# Side-chain replacements in a minibinder against a Pseudoalteromonas DUF3081 protein

The target is a DUF3081 domain-containing protein from Pseudoalteromonas. Its binding site combines a helix bearing charged and nonpolar side chains, neighboring strands, and loops that present aromatic rings.

Target sequence: MKNELDSRFLLTVFEHIQKNGEVTSDGKRYQGVTAFADPDGYTIYLQGSGVLLRSGFHNTYHLDYKHDKHKDDLIKKLEYIYKEANA

Starting 90-residue minibinder: MKDLFKQIERALKEVRRIIEEIAKVTDDEELVENARLWAKALYNLAERLKKNAEEGDDAEAEKELKALLRRIIRFARHLRKILRELKAKQ

The predicted pose of the binder on its target:
């Protein structure tokens, strides 16, 4: 199965949130997703719906969640933001 | 603040230089593409923070730009490690 949440997708979403979001204590928030970066310069985080997504340099990601419905909700928000960024 | 902008520009230039060296010593196109994607993301963030500094609170903007500079320097360090490892395999 293809990696549908690759670096191009996740960085596009991250940048869109940074451009359009409101400042928060942790980063910027837009459309229910908070985006912030790790000090290492190549790791980003996307957080929403009770889920934390961590994106790594090698086109990989990790999701920390308790329920599948929370994960599905976050992914839908990310897809919406991605489509908006490409419009 | 202008000195900080120059430091960021120099760091981003160094990142791009390292990526070009990596491209010369590997045929791993995904590695090079990912490095360029991350470099572009850092460049875009730098441009947005510079714009915010022109329109907002200089103290907060300086803090954000310093944090960004540290991230760019660490990314360059990571890329240099990759380059050393690739050259060692030649």
């Amino acid at each position: 199965m293809k990696n549908e949440l690759d670096s191009r997708f996740l960085l596009t979403v991250f940048e869109h949130i940074q451009k359009n979001g409101e400042v928060t204590s942790d980063g910027k928030r837009y459309q229910g997703v908070t985006a912030f970066a790790d000090p290492d310069g190549y790791t980003i985080y996307l957080q929403g719906s009770g889920v934390l997504l961590r994106s790594g340099f090698h086109n990989t990601y990790h999701l920390d969640y308790k329920h599948d419905k929370h994960k599905d909700d976050l992914i839908k928000k990310l897809e919406y933001i991605y489509k908006e960024a490409n419009a | 603040m202008k000195d900080l902008f120059k430091q960021i520009e120099r760091a981003l230039k160094e990142v791009r230089r390292i990526i070009e060296e990596i491209a010369k010593v590997t045929d791993d196109e995904e590695l090079v593409e990912n490095a360029r994607l991350w470099a572009k993301a850092l460049y875009n963030l730098a441009e947005r923070l510079k714009k915010n500094a022109e329109e907002g609170d200089d103290a907060e903007a300086e803090k954000e730009l310093k944090a960004l500079l540290r991230r760019i320097i660490r990314f360059a360090r990571h890329l240099r490690k990759i380059l050393r490892e690739l050259k060692a395999k030649q």

Binder helix 2 lies against the target helix and reaches target Phe57, while binder helix 3 covers target Ala37 to Tyr42. All structures and effects on binding described here are computed, and none is measured in a laboratory. Each mutant is made from the best design so far and compared with it.

## R71N

The R71N mutant is predicted to bind far more weakly than the starting design. Binder Arg71, in helix 3, rests against target Ala37, Pro39 and Gly41, whereas the mutant has no reliable docked position. The shorter asparagine may be unable to span that stretch in this background.

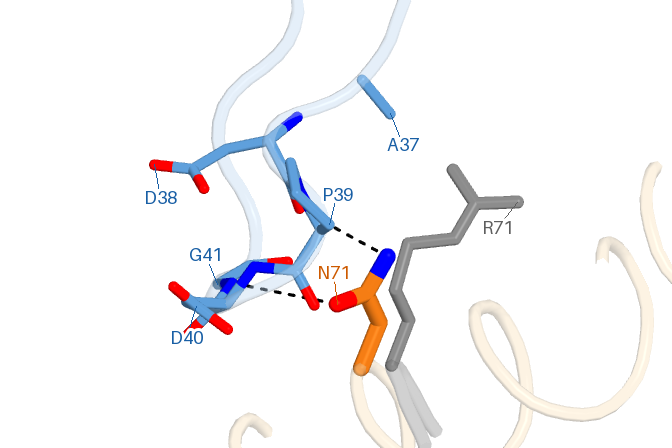
R71N is shown with the old side chain in gray, the new one in orange and target Ala37 through Gly41 in blue. Each close-up shows one of several predicted models, with close polar atoms joined by dashes; the discussion ignores those that don't recur across predictions.

## E60Q

With E60Q, predicted binding is tighter than in the starting design. Binder Glu60, in helix 3, has no lasting target contact, and glutamine only grazes target Val23. So small a contact hardly explains the gain, though removing a negative charge may help. E60Q is carried forward.

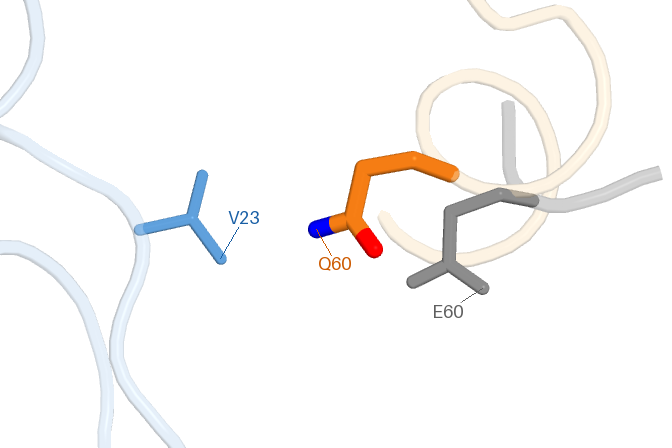
E60Q is shown beside target Val23.

## R48F

In the R48F mutant, the modelled interaction is strengthened. Binder Arg48, in helix 2, hydrogen-bonds to the backbone of target Gln18 and lies against Gln18 and Lys19, but sits near the like charge of target Lys28. Phenylalanine keeps only the Lys19 contact. Relief from repulsion in this positive patch plausibly outweighs the lost hydrogen bond. R48F is retained.

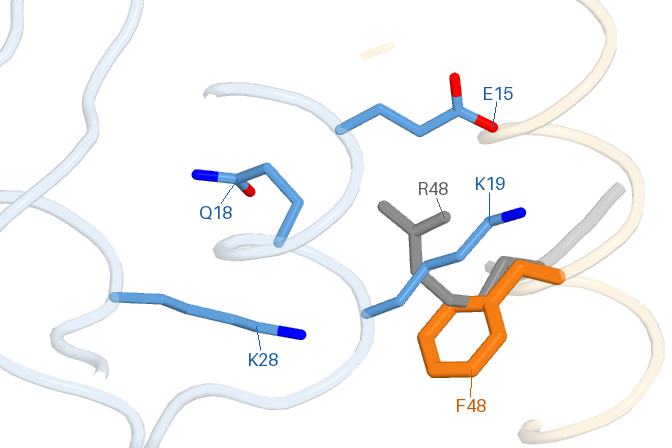
R48F is shown with target Glu15, Gln18, Lys19 and Lys28.

## L37M and F48R

The L37M/F48R mutant is expected to bind much worse. Beforehand, binder Leu37 and Phe48, both in helix 2, meet target Arg8 and Lys19 respectively; afterward, no dependable complex emerges. Restoring arginine presumably restores the repulsion, but earlier designs dock with Arg48, so the more flexible methionine may also contribute.

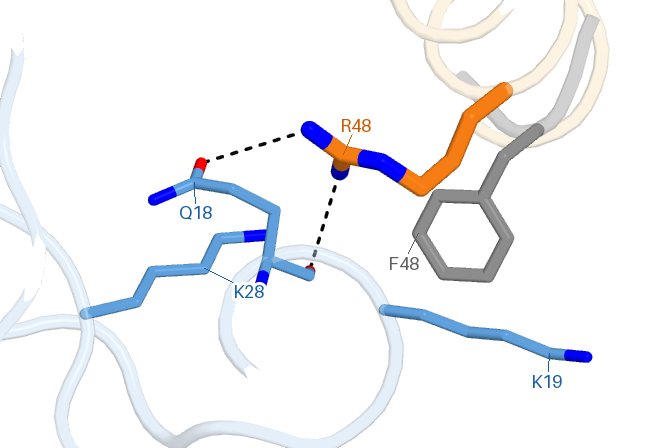
F48R is shown with target Gln18, Lys19 and Lys28.

## A35K

If tested, A35K is predicted to fall far behind the best design so far. Binder Ala35, in helix 2, sits against the ring of target Phe57, and the lysine mutant cannot be placed with confidence. A long, charged side chain probably fits poorly in this close, nonpolar contact.

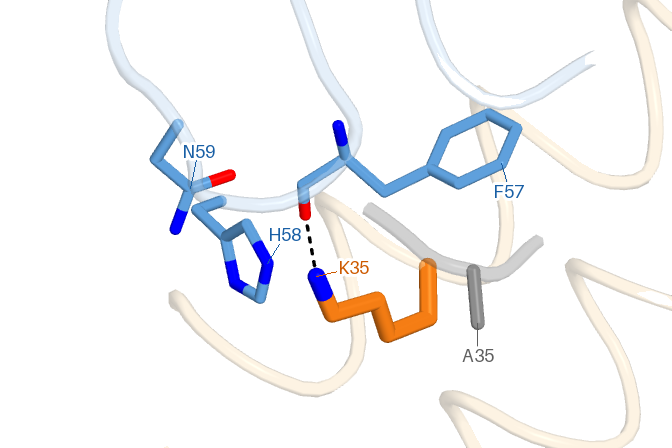
A35K is shown with target Phe57, His58 and Asn59.

## A41F and L45P

For A41F with L45P, both in helix 2, binding is expected to fall. Binder Ala41 only brushes target Leu11 and Glu15, while phenylalanine engages Leu11, Phe14 and Ile44. Position 45, however, trades its contact with target Gln18 for a faint one with Glu15, and binder Gln60 loses target Val23. Proline may distort the helix enough to offset the added packing, although neither replacement is tried alone.

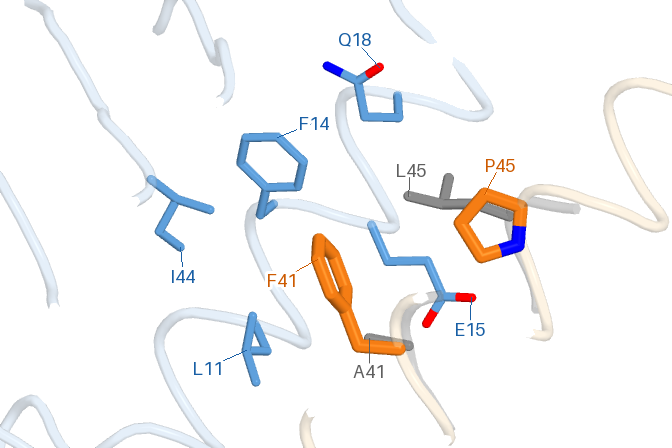
A41F and L45P are shown with target Leu11, Phe14, Glu15, Gln18 and Ile44.

## L42Y and H78K

The L42Y/H78K mutant is predicted to bind more strongly than the best design so far. Binder Leu42, in helix 2, makes no consistent target contact, but tyrosine reaches the backbone of target Gly41 with a hydrogen bond. In helix 3, Lys78 lies against target Tyr42 as histidine does, and elsewhere binder Leu37 gains target Ser7. The new hydrogen bond is a plausible cause, though its effect is not isolated. Both replacements are kept.

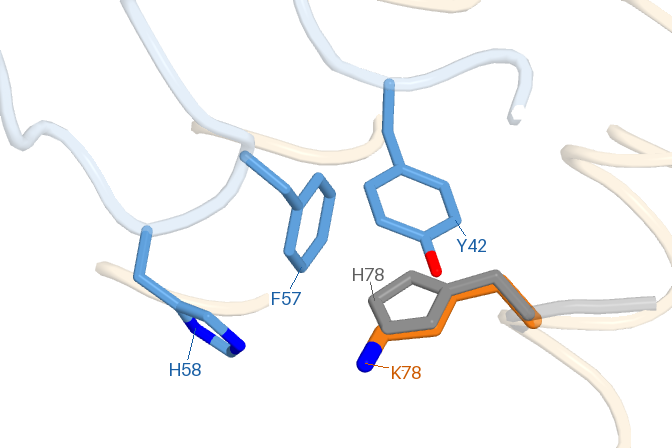
H78K is shown with target Tyr42, Phe57 and His58.

## N34H and W38F

With N34H and W38F, both in helix 2, predicted binding is looser. Binder His34 keeps asparagine's hydrogen bond to the target Phe57 backbone, adds one to Ser7 and touches Ser7, Phe57 and Asn59. Binder Phe38 retains target Leu11, Tyr42 and Ile44 but loses tryptophan's contacts with Thr43 and Phe57. Binder Ala35, Arg71 and Phe75 also lose packing. The smaller ring may bridge the site less well, although histidine could share the blame.

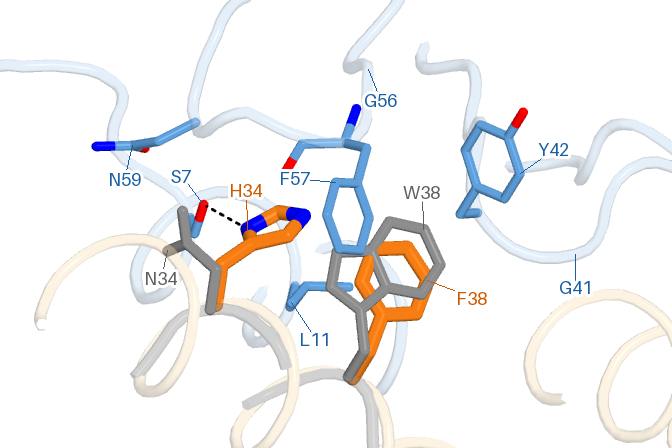
W38F and N34H are shown with target Ser7, Leu11, Gly41, Tyr42, Gly56, Phe57 and Asn59.

## A35S and K78Q

In the A35S/K78Q mutant, the computed interaction is greatly weakened. Binder Ala35 and Lys78 lie against target Phe57 and Tyr42 respectively, and the mutant has no trustworthy binding geometry. A polar group at position 35 may be unwelcome, consistent with A35K, but the loss of Lys78 could matter too.

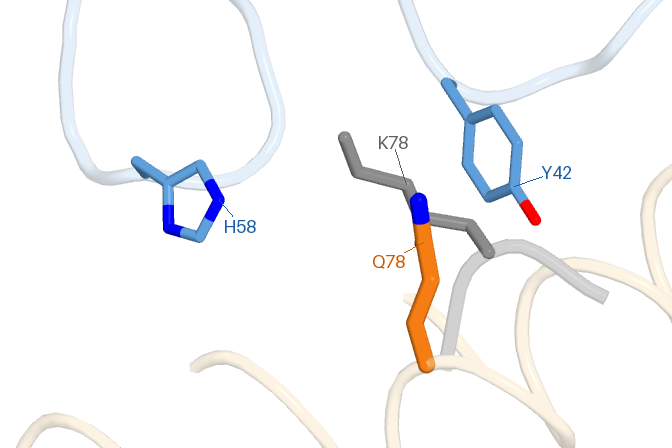
K78Q is shown with target Tyr42 and His58.

## E64V

The E64V mutant is expected to bind much worse. Binder Glu64, in helix 3, forms a salt bridge with target Lys28. Valine cannot pair with that charge, and the mutant's placement becomes uncertain, which suggests that the bridge helps hold helix 3 on the target.

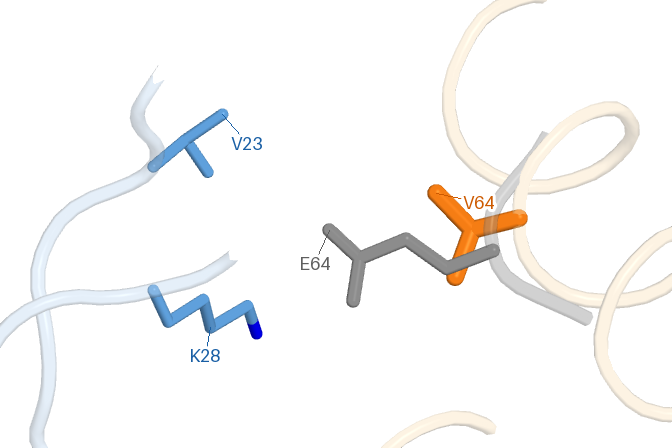
E64V is laid onto the earlier design's pose, beside target Val23 and Lys28.

## F75M

In a test, F75M is predicted to come out far behind the best design so far. Binder Phe75, in helix 3, contacts target Gly41, Tyr42 and Phe57, whereas methionine reaches only Phe57. Target Ser7 gains a hydrogen bond from binder Asn34 but loses contact with binder Leu37. The broad, rigid ring probably spans the two target loops better than a flexible chain can.

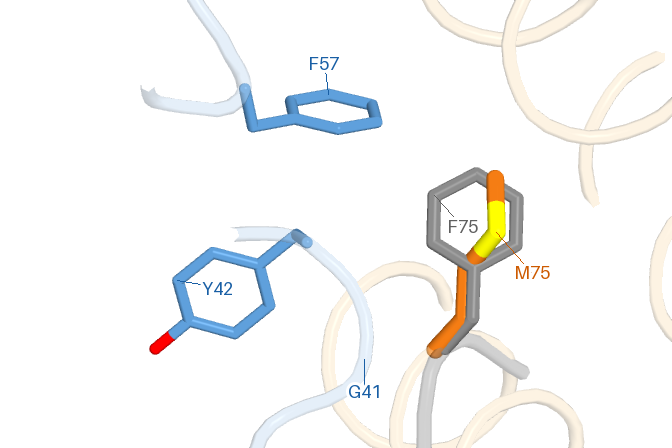
F75M is shown with target Gly41, Tyr42 and Phe57.

## N34D and R71N

For N34D with R71N, binding is expected to rise. In place of asparagine's hydrogen bond to the target Phe57 backbone, binder Asp34 bonds to target Ser7 and the His58 backbone while resting on Phe57. Binder Asn71 keeps target Gly41 but gives up Ala37 and Pro39. Binder Leu31, Trp38 and Ala41 gain contacts with target His58, Gly56 and Leu11 respectively, while binder Glu30 loses target Asn59 and binder Phe75 loses target Gly41.

Because R71N alone fares badly, the carboxylate linking helix and loop is an attractive explanation. The background has since changed, however, so the credit remains uncertain. Both replacements are carried forward.

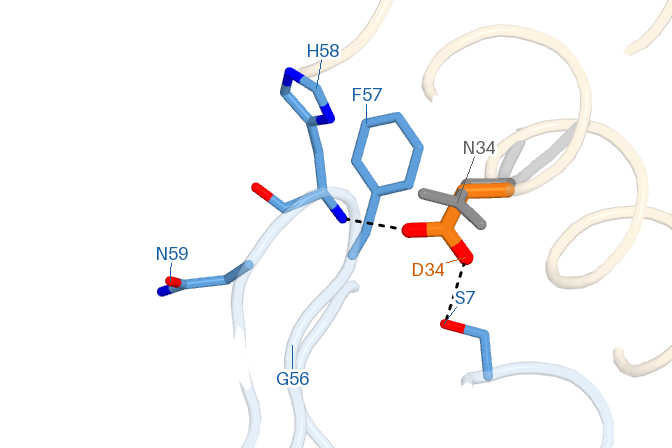
N34D is shown with target Ser7 and Gly56 through Asn59.

## D34E and R74G

The D34E/R74G mutant is predicted to bind about as strongly as the best design so far. Binder Glu34 preserves the hydrogen bonds to target Ser7 and the His58 backbone, suggesting that either acid can serve. In helix 3, glycine reduces Arg74's contact with target Asp40 to a light touch on that loop. Binder Leu37, Ala41 and Phe75 also lose some packing, at no evident net cost. Neither replacement is adopted.

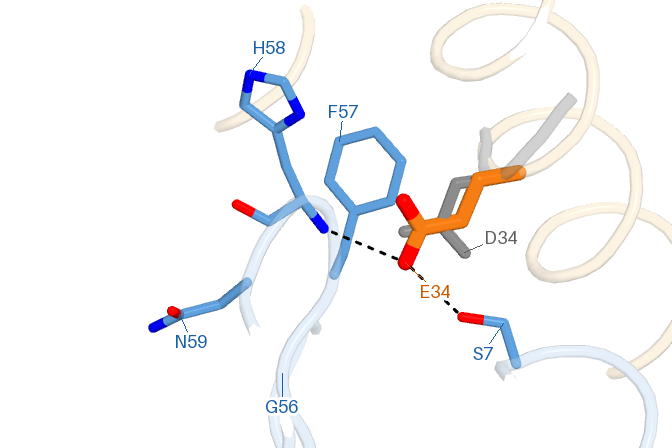
D34E is shown with target Ser7 and Gly56 through Asn59.

## L45V and R74Q

With L45V and R74Q, predicted binding is far looser. Binder Leu45 covers target Phe14, Glu15 and Gln18, and binder Arg74 meets target Asp40; the mutant yields no convincing complex. Since position 74 appears to tolerate glycine, the likelier cause is valine, which has less reach than leucine and favors helices less.

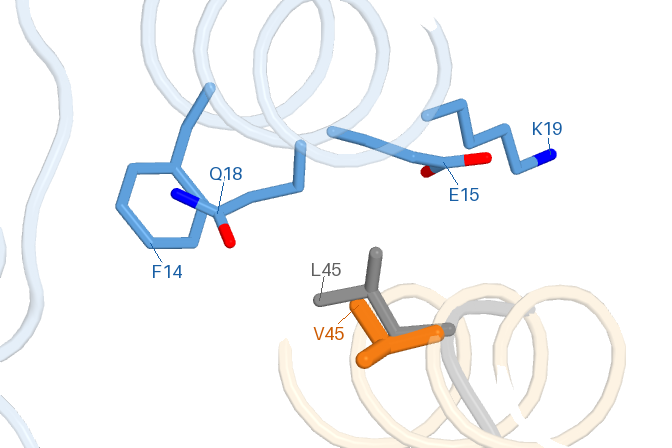
L45V is laid onto the earlier design's pose, with target Phe14, Glu15, Gln18 and Lys19.

## F48V and E64Q

In the F48V/E64Q mutant, the modelled interaction is sharply weakened. The replacements remove both the ring against target Lys19 and the charge paired with target Lys28, leaving no reliable docking. Given E64V, losing the salt bridge may suffice, although the smaller side chain at position 48 could add to the damage.

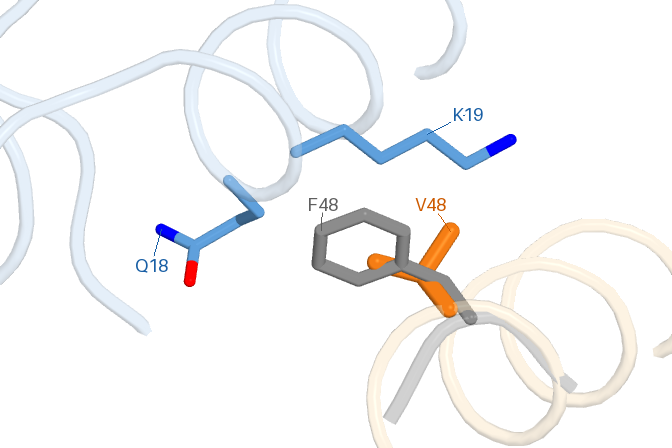
F48V is laid onto the earlier design's pose, beside target Gln18 and Lys19.

## A11N and R74G

The A11N/R74G mutant is expected to bind about equally well. Binder position 11, in helix 1, has no persistent target contact with either side chain. Gly74 again only skims target Asp40, Gly41 and Tyr42, and binder Phe75 loses target Tyr42. Arginine's contact with Asp40 therefore seems dispensable. The best design so far is unchanged.

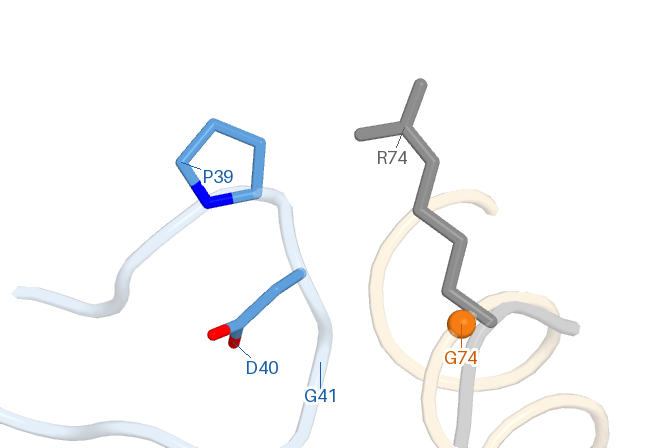
R74G is shown with target Pro39, Asp40 and Gly41.

## N44H

If tested, N44H is predicted to trail the best design so far by a wide margin. Binder Asn44, in helix 2, lies against target Glu15 and hydrogen-bonds to it, while the histidine mutant finds no well-defined position. The bulkier ring probably cannot reproduce the amide's bonding geometry.

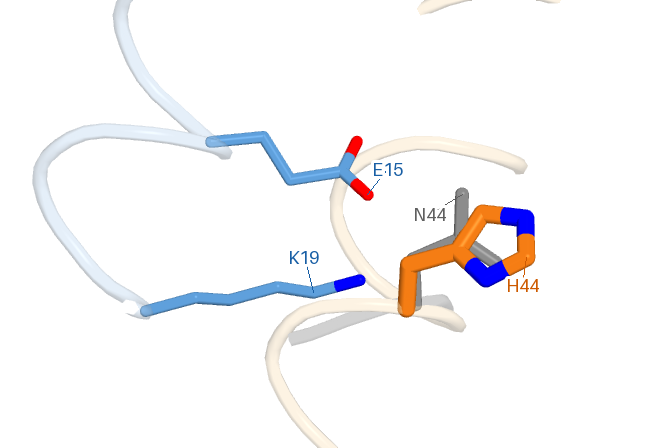
N44H is laid onto the earlier design's pose, beside target Glu15 and Lys19.

## F48L and E64Q

For F48L with E64Q, binding is expected to fall steeply. Binder Leu48 contacts target Gln18 instead of Lys19, and binder Gln64 loses the salt bridge to target Lys28 without finding another partner. Binder Asp34 gains contacts with target His58 and Asn59, and binder Trp38 trades target Thr43 for a hydrogen bond to Ser7. Binder Tyr42 and Leu45 lose target Gly41 and Glu15 respectively. These shifts suggest a reseated binder, plausibly because the charge pair is gone, though F48L may contribute.

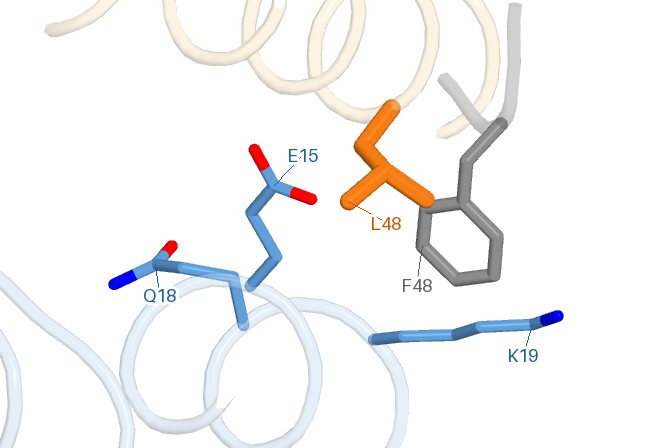
F48L is shown with target Glu15, Gln18 and Lys19.

## The final design and what the target favors

The best design overall carries N34D, L42Y, R48F, E60Q, R71N and H78K. It is predicted to bind far better than the starting design, with a confidently modelled interface.

Final sequence: MKDLFKQIERALKEVRRIIEEIAKVTDDEELVEDARLWAKAYYNLAEFLKKNAEEGDDAQAEKELKALLRNIIRFARKLRKILRELKAKQ

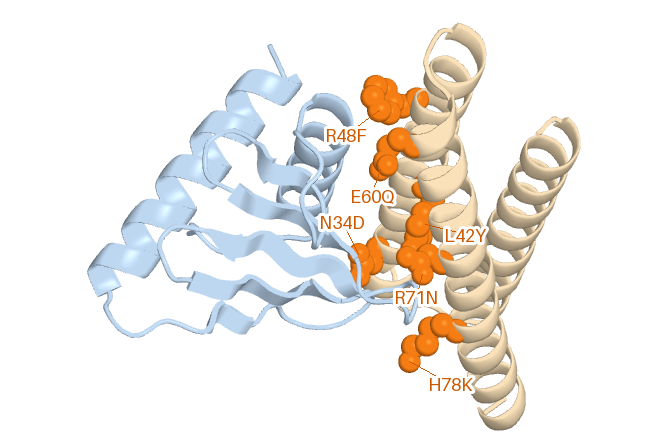
The final complex is shown with the target in pale blue, the binder in pale orange and side chains that differ from the start as orange spheres.

The predictions favor a nonpolar center with large aromatic side chains at binder positions 38 and 75, reaching between target Tyr42 and Phe57. A small Ala35 fits against target Phe57, which binder Leu31, Leu79 and Ile82 also contact. Along the target helix, the favored binder residues are leucine at 45 and phenylalanine, rather than arginine, at 48.

Around this center, the predictions favor matched polar groups: binder Glu64 opposite target Lys28, and binder Asn44 opposite target Glu15. Neutral glutamine is preferred to glutamate at 60. An acid at 34 that links target Ser7 to the His58 backbone, and a tyrosine at 42 that reaches target Gly41, also appear useful, though both come from paired replacements. Binder positions 11 and 74 seem permissive. The changes to avoid, on these predictions, are removing the charge at 64, shrinking the central aromatics, placing polar side chains at 35 or histidine at 44, and introducing proline or valine at 45.